# Learning antibody design against a Bacteroides glycosyltransferase

The target is a Bacteroides glycosyltransferase, possibly just one domain of it: MINKEYSIIIRTLGTAGIKYQKTLDSIAMQSIKPKEIIIVLAHGYEKPKEQLGYERFVFVDKGMVNQRVAGFKESSSEYTLALDDDVAFPSNFINSLFDTLELCKADFAIPIVKEINNTGGVNIHP

The starting antibody Fv, with heavy (H:) and light (L:) chains each numbered sequentially: VH: EVQLQESGPSLVKPSQTLSLTCSVTGDSDILDFRSWIRKFPGNKLEYMGYIFGLDDTDYHPSLKSRISITRDTSKNQYYLQLNSVTTEDTATYYCASSFFTVWGAGTTVTVSS VL: DIVLTQSPATLSVTPGDSVSLSCRASQSIGKLLHWYQQKSHESPRLLIKYATSLMSGIPSRFSGSGSGTDFTLSINSVETEDFGMYFCQQLFSEPFTFGGGTKLEIK

The two are predicted to dock like this:
């Protein structure tokens, strides 16, 4: 049995609009709630107007790698879920990821991408 | 720009199946939470369930034995079926999308002999 | 199921008054609460997502606050178009239950 404590990190420029709102809504619906949500923005960009209201904002120099590294450094949980700012997923998604980790006794899982409507990059890391 | 419209019968007999259609325009993305909600006489709202993607569904536990939510992606429609209705199912039925952000106008269904 | 208790059931005010509507949850729901307005013969309209996030196109006289179990919808300087029903909904766990509503009416 694994500890299902996880942090979410999202790299964004704050400009994804409705797609970002769908990402936030997907997070809110998960049966396993995240310990924290860390939004990594770039200097010179504003916070997105779409908010859950309990996420934490971090500003760093612009760059996909730089922003993701900063997000991982801010994570305090046993597992870290890295999301793009334009993904959507069903309410059982996180639970399914942990079930896969437990069955495979793995520290790491990459979800199978559904081909119908293109899910974004989603990764979970210890 | 997303619009939803409910359609279906306004009168259903007890023990029959209530079938409603929600027609969606302005967005055909199925990676979206598309819900059914009903409002009873007396202004009580009840979440009924949703569909996400092709067939990821959730149903209110009190309805789980008799509810089905399905979709037809080619028509950009999703459907509510509620089996074995009683007069207690008399309500105004709404569809909603984008996690309860956009609502249809509602359709009133009366269950009576 | 998580129960949401809205109070008062009815609130009678004069245009220009400022009011607060209460929603209390039977357990902590964090900030996972929506506020809706429903006028006569209309469908519900989402005002506020996640306790505090004002929806685009909603007047700034509307605001939301609270977390955990106690939530407030505030309307500064009520206008005539604001009269109607107000509902809260929790998004913490399925089923996503609604409160019983508060009717805002003209005194």
């Amino acid at each position: 049995m694994i500890n299902k404590e996880y942090s979410i990190i999202i790299r964004t420029l704050g400009t994804a609009g409705i797609k970002y709102q769908k990402t936030l809504d997907s997070i809110a619906m998960q049966s396993i709630k995240p310990k924290e949500i860390i939004i990594v923005l770039a200097h010179g960009y504003e916070k997105p107007k779409e908010q859950l209201g309990y996420e934490r904002f971090v500003f760093v120099d612009k760059g996909m790698v730089n922003q993701r590294v900063a997000g991982f450094k801010e994570s305090s949980s046993e597992y870290t879920l890295a999301l793009d700012d334009d993904v959507a997923f069903p309410s059982n998604f996180i639970n399914s990821l942990f079930d896969t980790l437990e069955l495979c006794k793995a520290d790491f899982a990459i979800p199978i991408v559904k081909e119908i409507n293109n899910t974004g990059g989603v990764n979970i890391h210890p | 720009e997303v619009q939803l419209q409910e359609s279906g019968p306004s009168l259903v007999k007890p023990s029959q199946t209530l079938s409603l259609t929600c027609s969606v325009t302005g967005d055909s993305d199925i990676l979206d939470f598309r819900s059914w909600i009903r409002k009873f006489p007396g202004n009580k709202l009840e979440y009924m369930g949703y569909i996400f993607g092709l067939d990821d569904t959730d149903y209110h536990p009190s309805l789980k034995s008799r509810i089905s939510i399905t979709r037809d992606t080619s028509k950009n429609q999703y459907y509510l079926q509620l089996n074995s209705v009683t007069t207690e199912d008399t309500a105004t039925y709404y569809c909603a999308s984008s996690f309860f952000t956009v609502w249809g106008a509602g359709t009133t269904v009366t269950v009576s002999s | 199921d998580i129960v949401l208790t809205q109070s008062p059931a009815t609130l009678s005010v004069t245009p220009g008054d400022s009011v607060s509507l209460s929603c209390r949850a039977s357990q902590s729901i964090g900030k996972l609460l929506h506020w809706y307005q429903q006028k006569s013969h209309e469908s519900p309209r989402l005002l506020i997502k996640y306790a505090t996030s004002l929806m685009s196109g909603i007047p700034s006289r509307f605001s939301g606050s609270g977390s955990g179990t106690d939530f407030t919808l505030s309307i500064n300087s009520v206008e005539t178009e604001d009269f109607g029903m107000y509902f809260c909904q929790q998004l913490f766990s399925e089923p996503f239950t609604f409160g019983g509503g508060t009717k805002l009416e003209i005194k």

Every structure and binding outcome here comes from computation rather than experiment.

## H:Phe99 to Met

H:Phe99, in CDR-H3, packs against Asp25 and Met29 on a target helix. Would changing it to Met improve predicted binding over our first reference, the starting design?

No, it's a lateral change, and the reference stays. Methionine lies against the same residues, which suggests that this spot needs no aromatic ring.

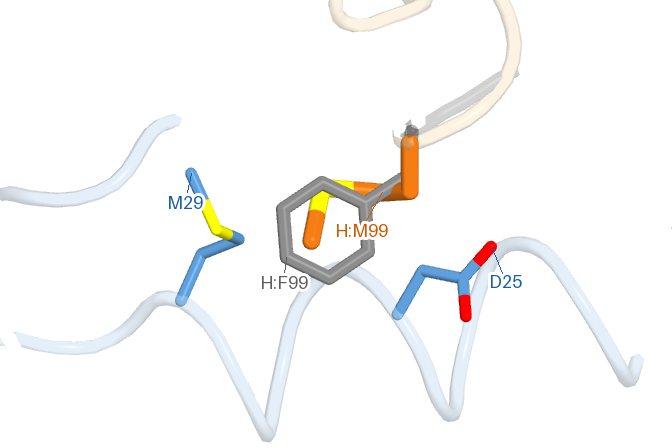
H:Phe99 to Met, with the old side chain in gray, the new one in orange and the target's Asp25 and Met29 in blue. Each close-up shows one of several predicted models, with close polar atoms joined by dashes; the text goes by what most predictions agree on, which may be fewer bonds.

## L:Glu94 to Arg

L:Glu94, in CDR-L3, only grazes the target's Ser91. True or false: Arg here is predicted to favor binding?

True, and this mutant becomes the reference. Arginine hydrogen-bonds to Ser91, and H:Asp56 gains bonds to that serine's side chain and backbone, though H:Phe33 leaves the target's Pro90. The gain may come from a long hydrogen-bond donor reaching the serine, or from removing a negative charge near H:Asp56.

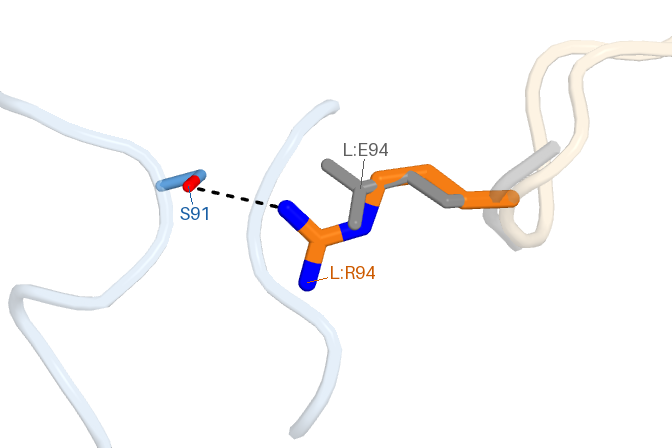
L:Glu94 to Arg, beside the target's Ser91.

## H:Leu31 to Asp and L:Arg94 to Lys

H:Leu31, in CDR-H1, brushes the target's Lys22, Ala88 and Glu115, while L:Arg94 bonds to its Ser91. What binding outcome is expected with Asp and Lys in their places?

Likely comparable to the reference, so neither mutation is kept. Lysine, also a positive donor, preserves the Ser91 bond. The aspartate remains peripheral and forms no salt bridge with Lys22. L:Lys31 loses a hydrogen bond to the backbone of the target's Gly53 at no evident cost.

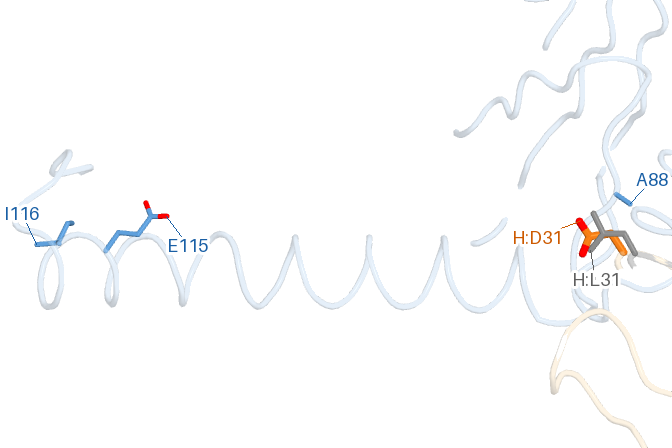
H:Leu31 to Asp, with the target's Ala88, Glu115 and Ile116.

## H:Leu54 to Arg and L:Phe92 to Tyr

H:Leu54, in CDR-H2, has no lasting target contact. L:Phe92 rests on the target's Lys33 and bonds to it through its own backbone. Would Arg and Tyr, respectively, improve predicted binding?

No, it's a sideways step, and we keep the reference. The arginine finds no steady partner, and tyrosine repeats both interactions with Lys33, apparently gaining nothing from its hydroxyl.

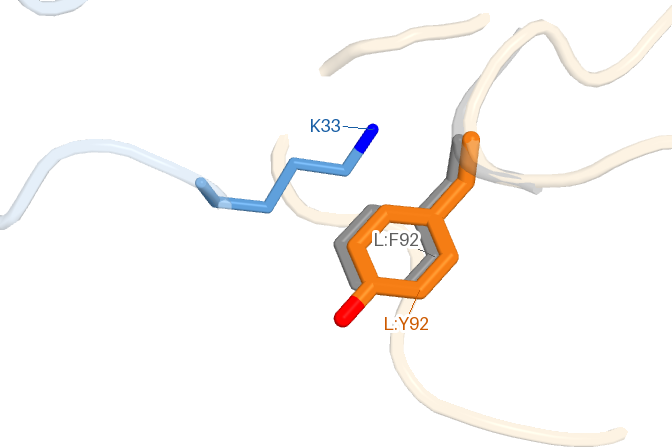
L:Phe92 to Tyr, beside the target's Lys33.

## H:Leu31 to Val and L:Arg94 to Gln

This mutant puts Val at the loosely engaged H:Leu31 and Gln at L:Arg94, the partner of the target's Ser91. True or false: the pair should favor binding in the model?

False; predicted binding is about the same, and the reference stands. Glutamine makes no steady contact, and H:Asp56 also lets go of Ser91. Meanwhile, valine packs on the target's Ala88 and makes a backbone hydrogen bond to its Lys22, and H:Phe33 regains Pro90. Either these gains offset the losses, or the Ser91 bonds matter less than simply being rid of the original glutamate.

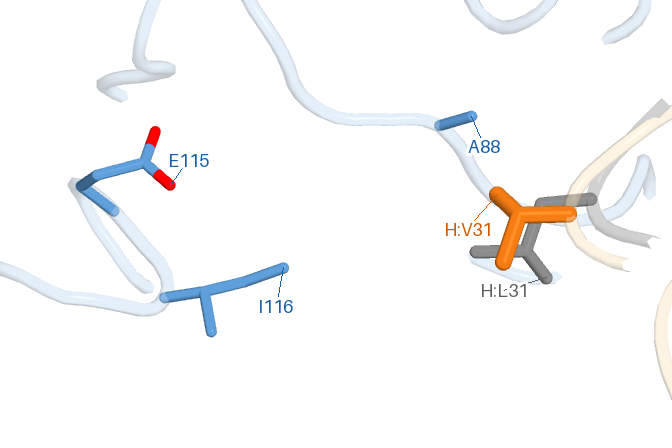
H:Leu31 to Val, with the target's Ala88, Glu115 and Ile116.

## H:Leu31 to Trp and H:Phe33 to Pro

H:Leu31 skims the target, while H:Phe33 packs on its Met29. How is binding expected to fare with Trp and Pro, respectively?

Likely on a par with the reference, so both are set aside. Tryptophan covers the target's Ala88, Phe89 and Pro90, and proline meets its Asp25 and Met29. However, H:Phe52 loses Ala88, H:Asp56 loses Pro90, and H:Tyr50 loses its bond to Ser91. The large ring seems to redistribute contact more than add it.

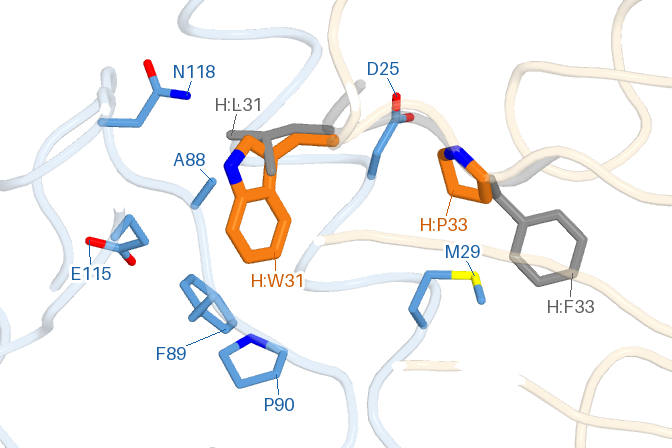
H:Leu31 to Trp and H:Phe33 to Pro, with the old binder laid onto the new pose, near target residues including Asp25, Met29, Ala88, Phe89 and Pro90.

## L:Tyr50 to Asp and L:Phe92 to Tyr

L:Tyr50, in CDR-L2, hydrogen-bonds to the target's Asp25 and packs on its Ala28 and Leu52. L:Phe92 lies against the target's Lys33. Would Asp at the first and Tyr at the second improve predicted binding?

No, it's a large setback, and the mutant is dropped. Aspartate only skims the target's Gln21 and Gln51, and the salt bridge from L:Lys49 to Asp25 disappears. L:Tyr92 keeps Lys33 and adds the target's Tyr54. Since that mutation was tolerated earlier, the likelier culprit is the aspartate, which removes a ring and brings negative charge near Asp25.

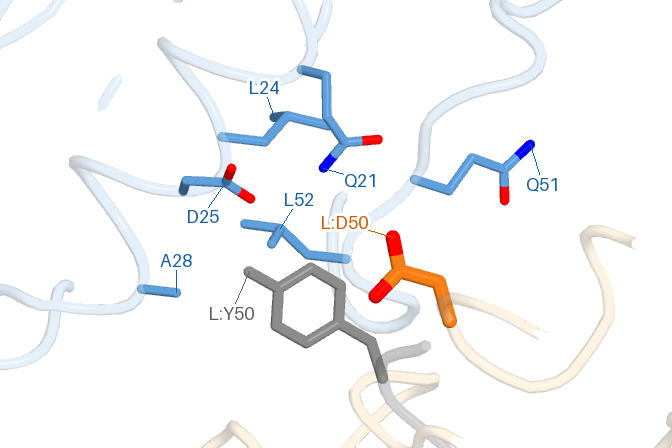
L:Tyr50 to Asp, with target residues including Gln21, Asp25, Ala28, Gln51 and Leu52.

## L:Phe92 to His

L:Phe92 meets the target's Lys33 with both ring and backbone. True or false: His here is predicted to favor binding?

False; modelled binding is essentially unaffected, and phenylalanine stays. Histidine keeps both interactions. The backbone bond needs no particular side chain, and any of the rings tried seems able to lie along the lysine.

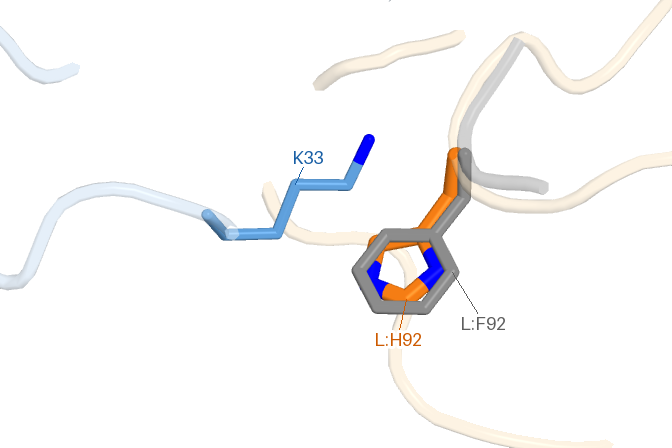
L:Phe92 to His, beside the target's Lys33.

## L:Leu32 to Val

L:Leu32, in CDR-L1, lightly touches the target's Ala28, Lys33, Leu52 and Tyr54. What is the expected binding outcome of shortening it to Val?

Likely impaired relative to the reference, so leucine remains. Valine packs on Leu52, and the neighbors rearrange: L:Tyr50 loses Ala28, H:Phe99 picks it up, and L:Lys31 trades its Gly53 bond for one to the Leu52 backbone. These exchanges don't clearly explain the loss, though a side chain that branches next to the backbone may fit this space poorly.

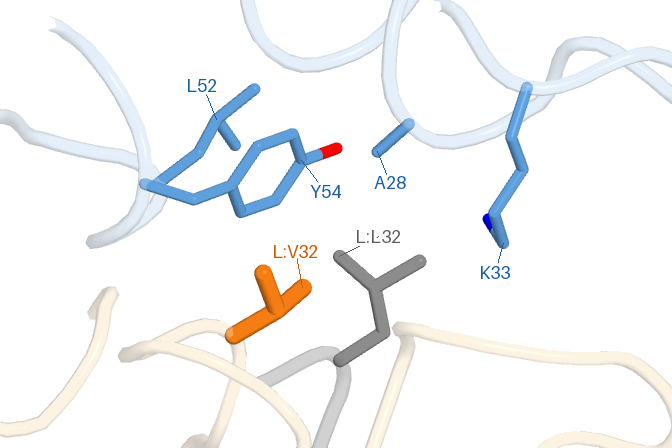
L:Leu32 to Val, among the target's Ala28, Lys33, Leu52 and Tyr54.

## L:Tyr50 to Phe and L:Arg94 to Lys

L:Tyr50 bonds to the target's Asp25 and rests on its Ala28 and Leu52, while L:Arg94 bonds to its Ser91. Would Phe and Lys, respectively, give a better predicted binder?

No, it's a major setback, and neither is adopted. Phenylalanine keeps the packing and lysine keeps the Ser91 bond, but the tyrosine's bond to Asp25 is gone. With lysine tolerated before, suspicion falls on the missing hydroxyl. A carboxylate covered by an interface generally needs donors to replace the water it gives up.

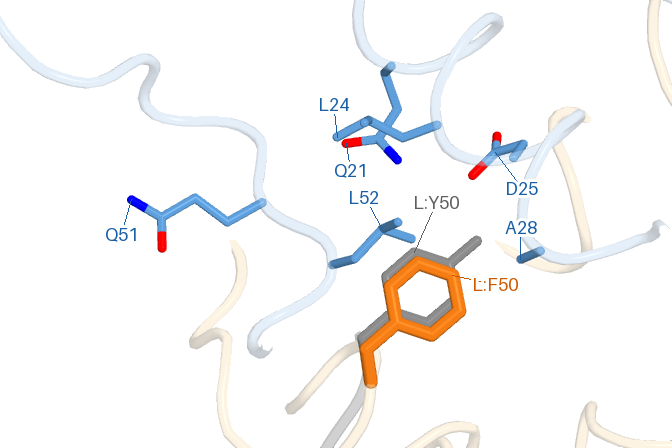
L:Tyr50 to Phe, with target residues including Asp25, Ala28 and Leu52.

## H:Gly53 to Glu and L:Arg94 to Tyr

H:Gly53, in CDR-H2, makes no steady contact, and L:Arg94 reaches the target's Ser91. True or false: Glu and Tyr in their places should favor binding in the model?

False; predicted binding is strongly disfavored, and the reference holds. The antibody shifts on the target. Glutamate just grazes the target's Ala88, and tyrosine bonds to the backbone of its Met29 instead of Ser91. Losing glycine's flexibility or accommodating a rigid ring could each be responsible, and this mutant cannot separate them.

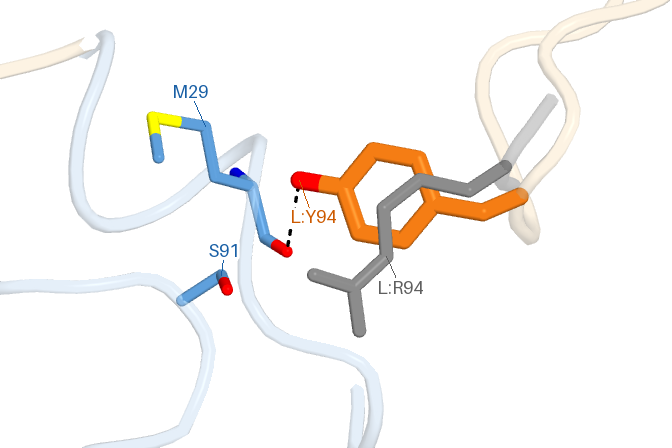
L:Arg94 to Tyr, with the target's Met29 and Ser91.

## H:Phe99 to Val and L:Phe96 to Leu

H:Phe99 packs on the target's Asp25 and Met29. L:Phe96, in CDR-L3, has no steady contact in the current reference. What is expected of binding when they become Val and Leu?

Likely improved, and this mutant is the new reference. Valine retains Asp25 and Met29, and leucine lightly touches Met29. H:Phe33 regains the target's Pro90, L:Leu32 packs on its Tyr54, and H:Tyr50 bonds to the Ser91 backbone as H:Asp56 releases that serine. Smaller hydrophobic side chains may let the surrounding loops settle better, but the credit belongs to the pair.

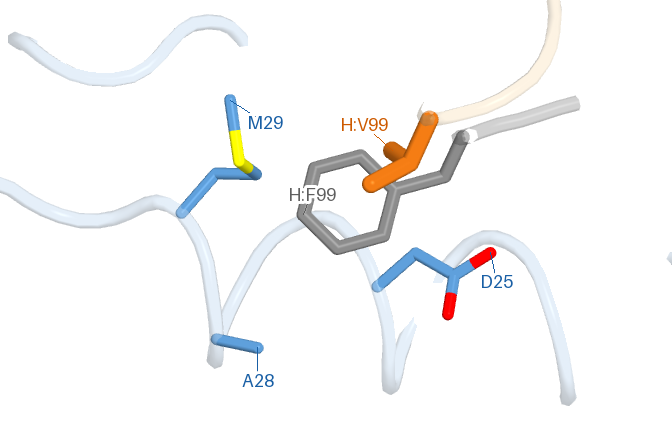
H:Phe99 to Val, with the target's Asp25, Ala28 and Met29.

## H:Asp27 to Glu and L:Arg94 to Lys

H:Asp27, in CDR-H1, brushes the target's Lys22. L:Arg94 now bonds to both Ser91 and the Met29 backbone of the target. Would Glu and Lys, respectively, improve predicted binding?

No, it's another lateral change, and the reference is retained. The longer acid still only grazes Lys22. Lysine keeps Ser91 but misses the Met29 backbone, suggesting that this extra bond is dispensable.

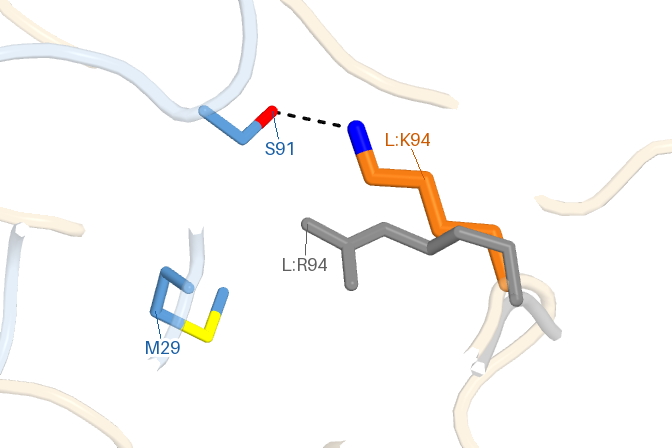
L:Arg94 to Lys, with the target's Met29 and Ser91.

## H:Tyr50 to Asn and L:Leu91 to Ala

H:Tyr50, in CDR-H2, packs on the target's Met29 and Ser91 and bonds to the serine's side chain and backbone. L:Leu91 makes a backbone bond to the target's Lys33. True or false: Asn and Ala in their places are predicted to favor binding?

False; they are expected to weaken it, and both are discarded. Alanine keeps the backbone bond, but asparagine hardly reaches Met29 or Ser91. The antibody shifts, L:Lys49 and L:Tyr50 lose their bonds to the target's Asp25, and H:Asp32 comes close to that like charge. Either smaller side chain might have removed support for the original orientation.

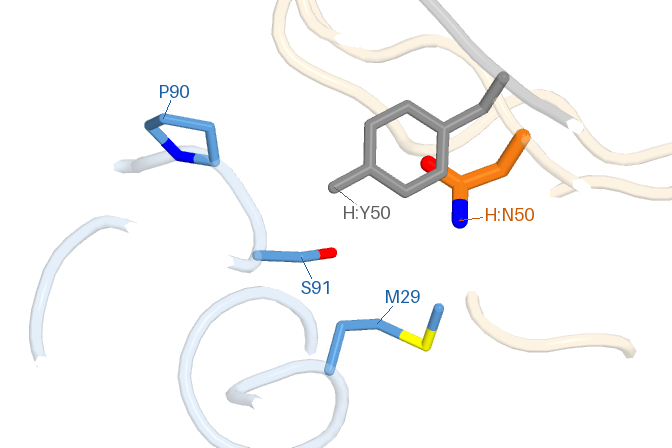
H:Tyr50 to Asn, with the target's Met29, Pro90 and Ser91.

## H:Val99 to Tyr and L:Tyr50 to Gly

H:Val99 sits against the target's Asp25 and Met29, and L:Tyr50 engages its Asp25, Ala28 and Leu52. What binding outcome is expected with Tyr at the first and Gly at the second?

Likely much impaired, so the reference is unchanged. The new tyrosine takes over Ala28 and Leu52 and makes a backbone bond to Asp25, while glycine barely meets the target. The antibody moves, and the salt bridge to the target's Lys22 passes from H:Asp29 to H:Asp27. A tyrosine supplied from another loop apparently cannot stand in for L:Tyr50, although its own bulk may also hurt.

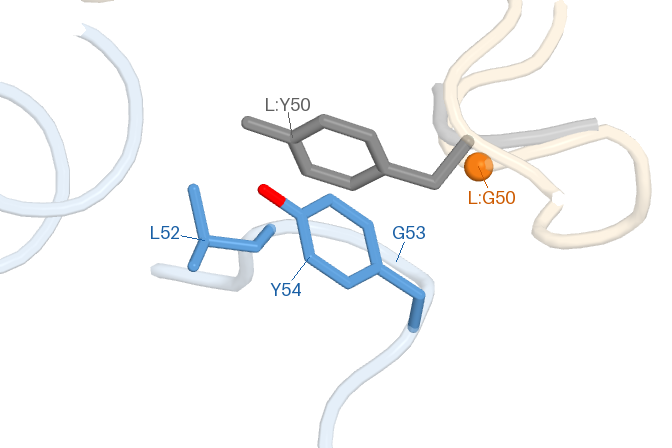
L:Tyr50 to Gly, with the old binder laid onto the new pose, beside the target's Leu52, Gly53 and Tyr54.

## L:Leu32 to Ile and L:Leu91 to Ile

L:Leu32 now packs on the target's Ala28, Lys33 and Tyr54, and the backbone of L:Leu91 bonds to Lys33. Would changing both to Ile improve predicted binding?

No, it's a severe setback, and both leucines stay. L:Ile32 holds only Tyr54, L:Ile91 loses the Lys33 bond, and H:Tyr50 loses its bond to the target's Ser91 backbone. Isoleucine is the same size as leucine but branches next to the backbone, so shape is the probable problem. That fits the earlier valine at L:32, though either mutation could contribute.

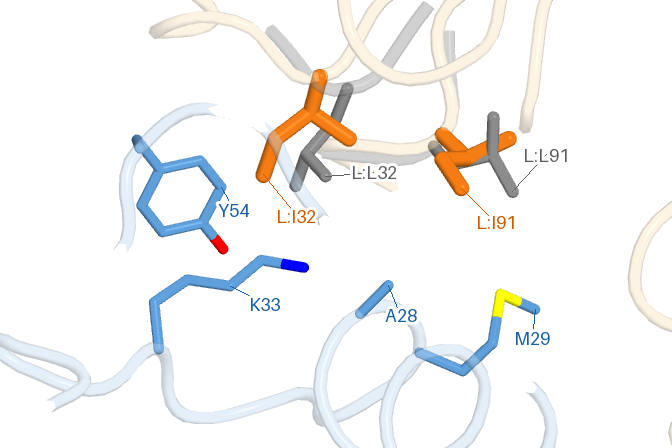
L:Leu32 to Ile and L:Leu91 to Ile, among the target's Ala28, Met29, Lys33 and Tyr54.

## What this target wants from a binder

The best design carries L:Glu94 to Arg, H:Phe99 to Val and L:Phe96 to Leu: VH: EVQLQESGPSLVKPSQTLSLTCSVTGDSDILDFRSWIRKFPGNKLEYMGYIFGLDDTDYHPSLKSRISITRDTSKNQYYLQLNSVTTEDTATYYCASSVFTVWGAGTTVTVSS VL: DIVLTQSPATLSVTPGDSVSLSCRASQSIGKLLHWYQQKSHESPRLLIKYATSLMSGIPSRFSGSGSGTDFTLSINSVETEDFGMYFCQQLFSRPLTFGGGTKLEIK

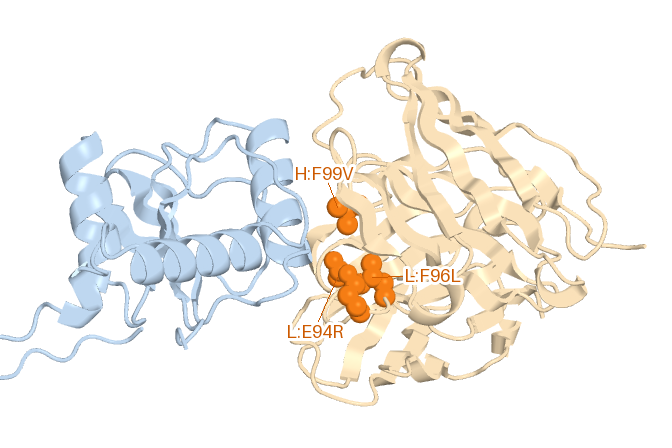
The whole final complex, with the target in pale blue, the binder in pale orange and the side chains that differ from the start as orange spheres.

This design is predicted to bind better than the start, with a confidently modelled interface centered on the target helix bearing Asp25, Ala28 and Met29. The predictions favor tyrosine at L:50, offering a hydroxyl to Asp25 and a ring to Ala28 and Leu52. Every mutant that replaced it fared far worse, although each carried a second mutation. Salt bridges from L:Lys49 to the target's Asp25 and from H:Asp29 to its Lys22 complete the polar contacts on this helix.

Around the target's Met29, the predictions favor the compact hydrophobic pair H:Val99 and L:Leu96. At its Ala88 to Ser91 loop, they support keeping H:Tyr50 and placing a long positive donor, Arg or Lys, at L:94, while H:Phe33 and H:Phe52 supply packing. Near its Lys33 and Tyr54, they favor leucines at L:32 and L:91 and accept Phe, Tyr or His at L:92. Changes at H:27, H:31 and H:54 brought no net gain in the combinations tried.

The predictions argue against glutamate at L:94, Val or Ile at L:32, and combining H:Glu53 with L:Tyr94. Above all, they discourage taking hydrogen-bond donors away from the target's Asp25 or bringing negative charge close to it.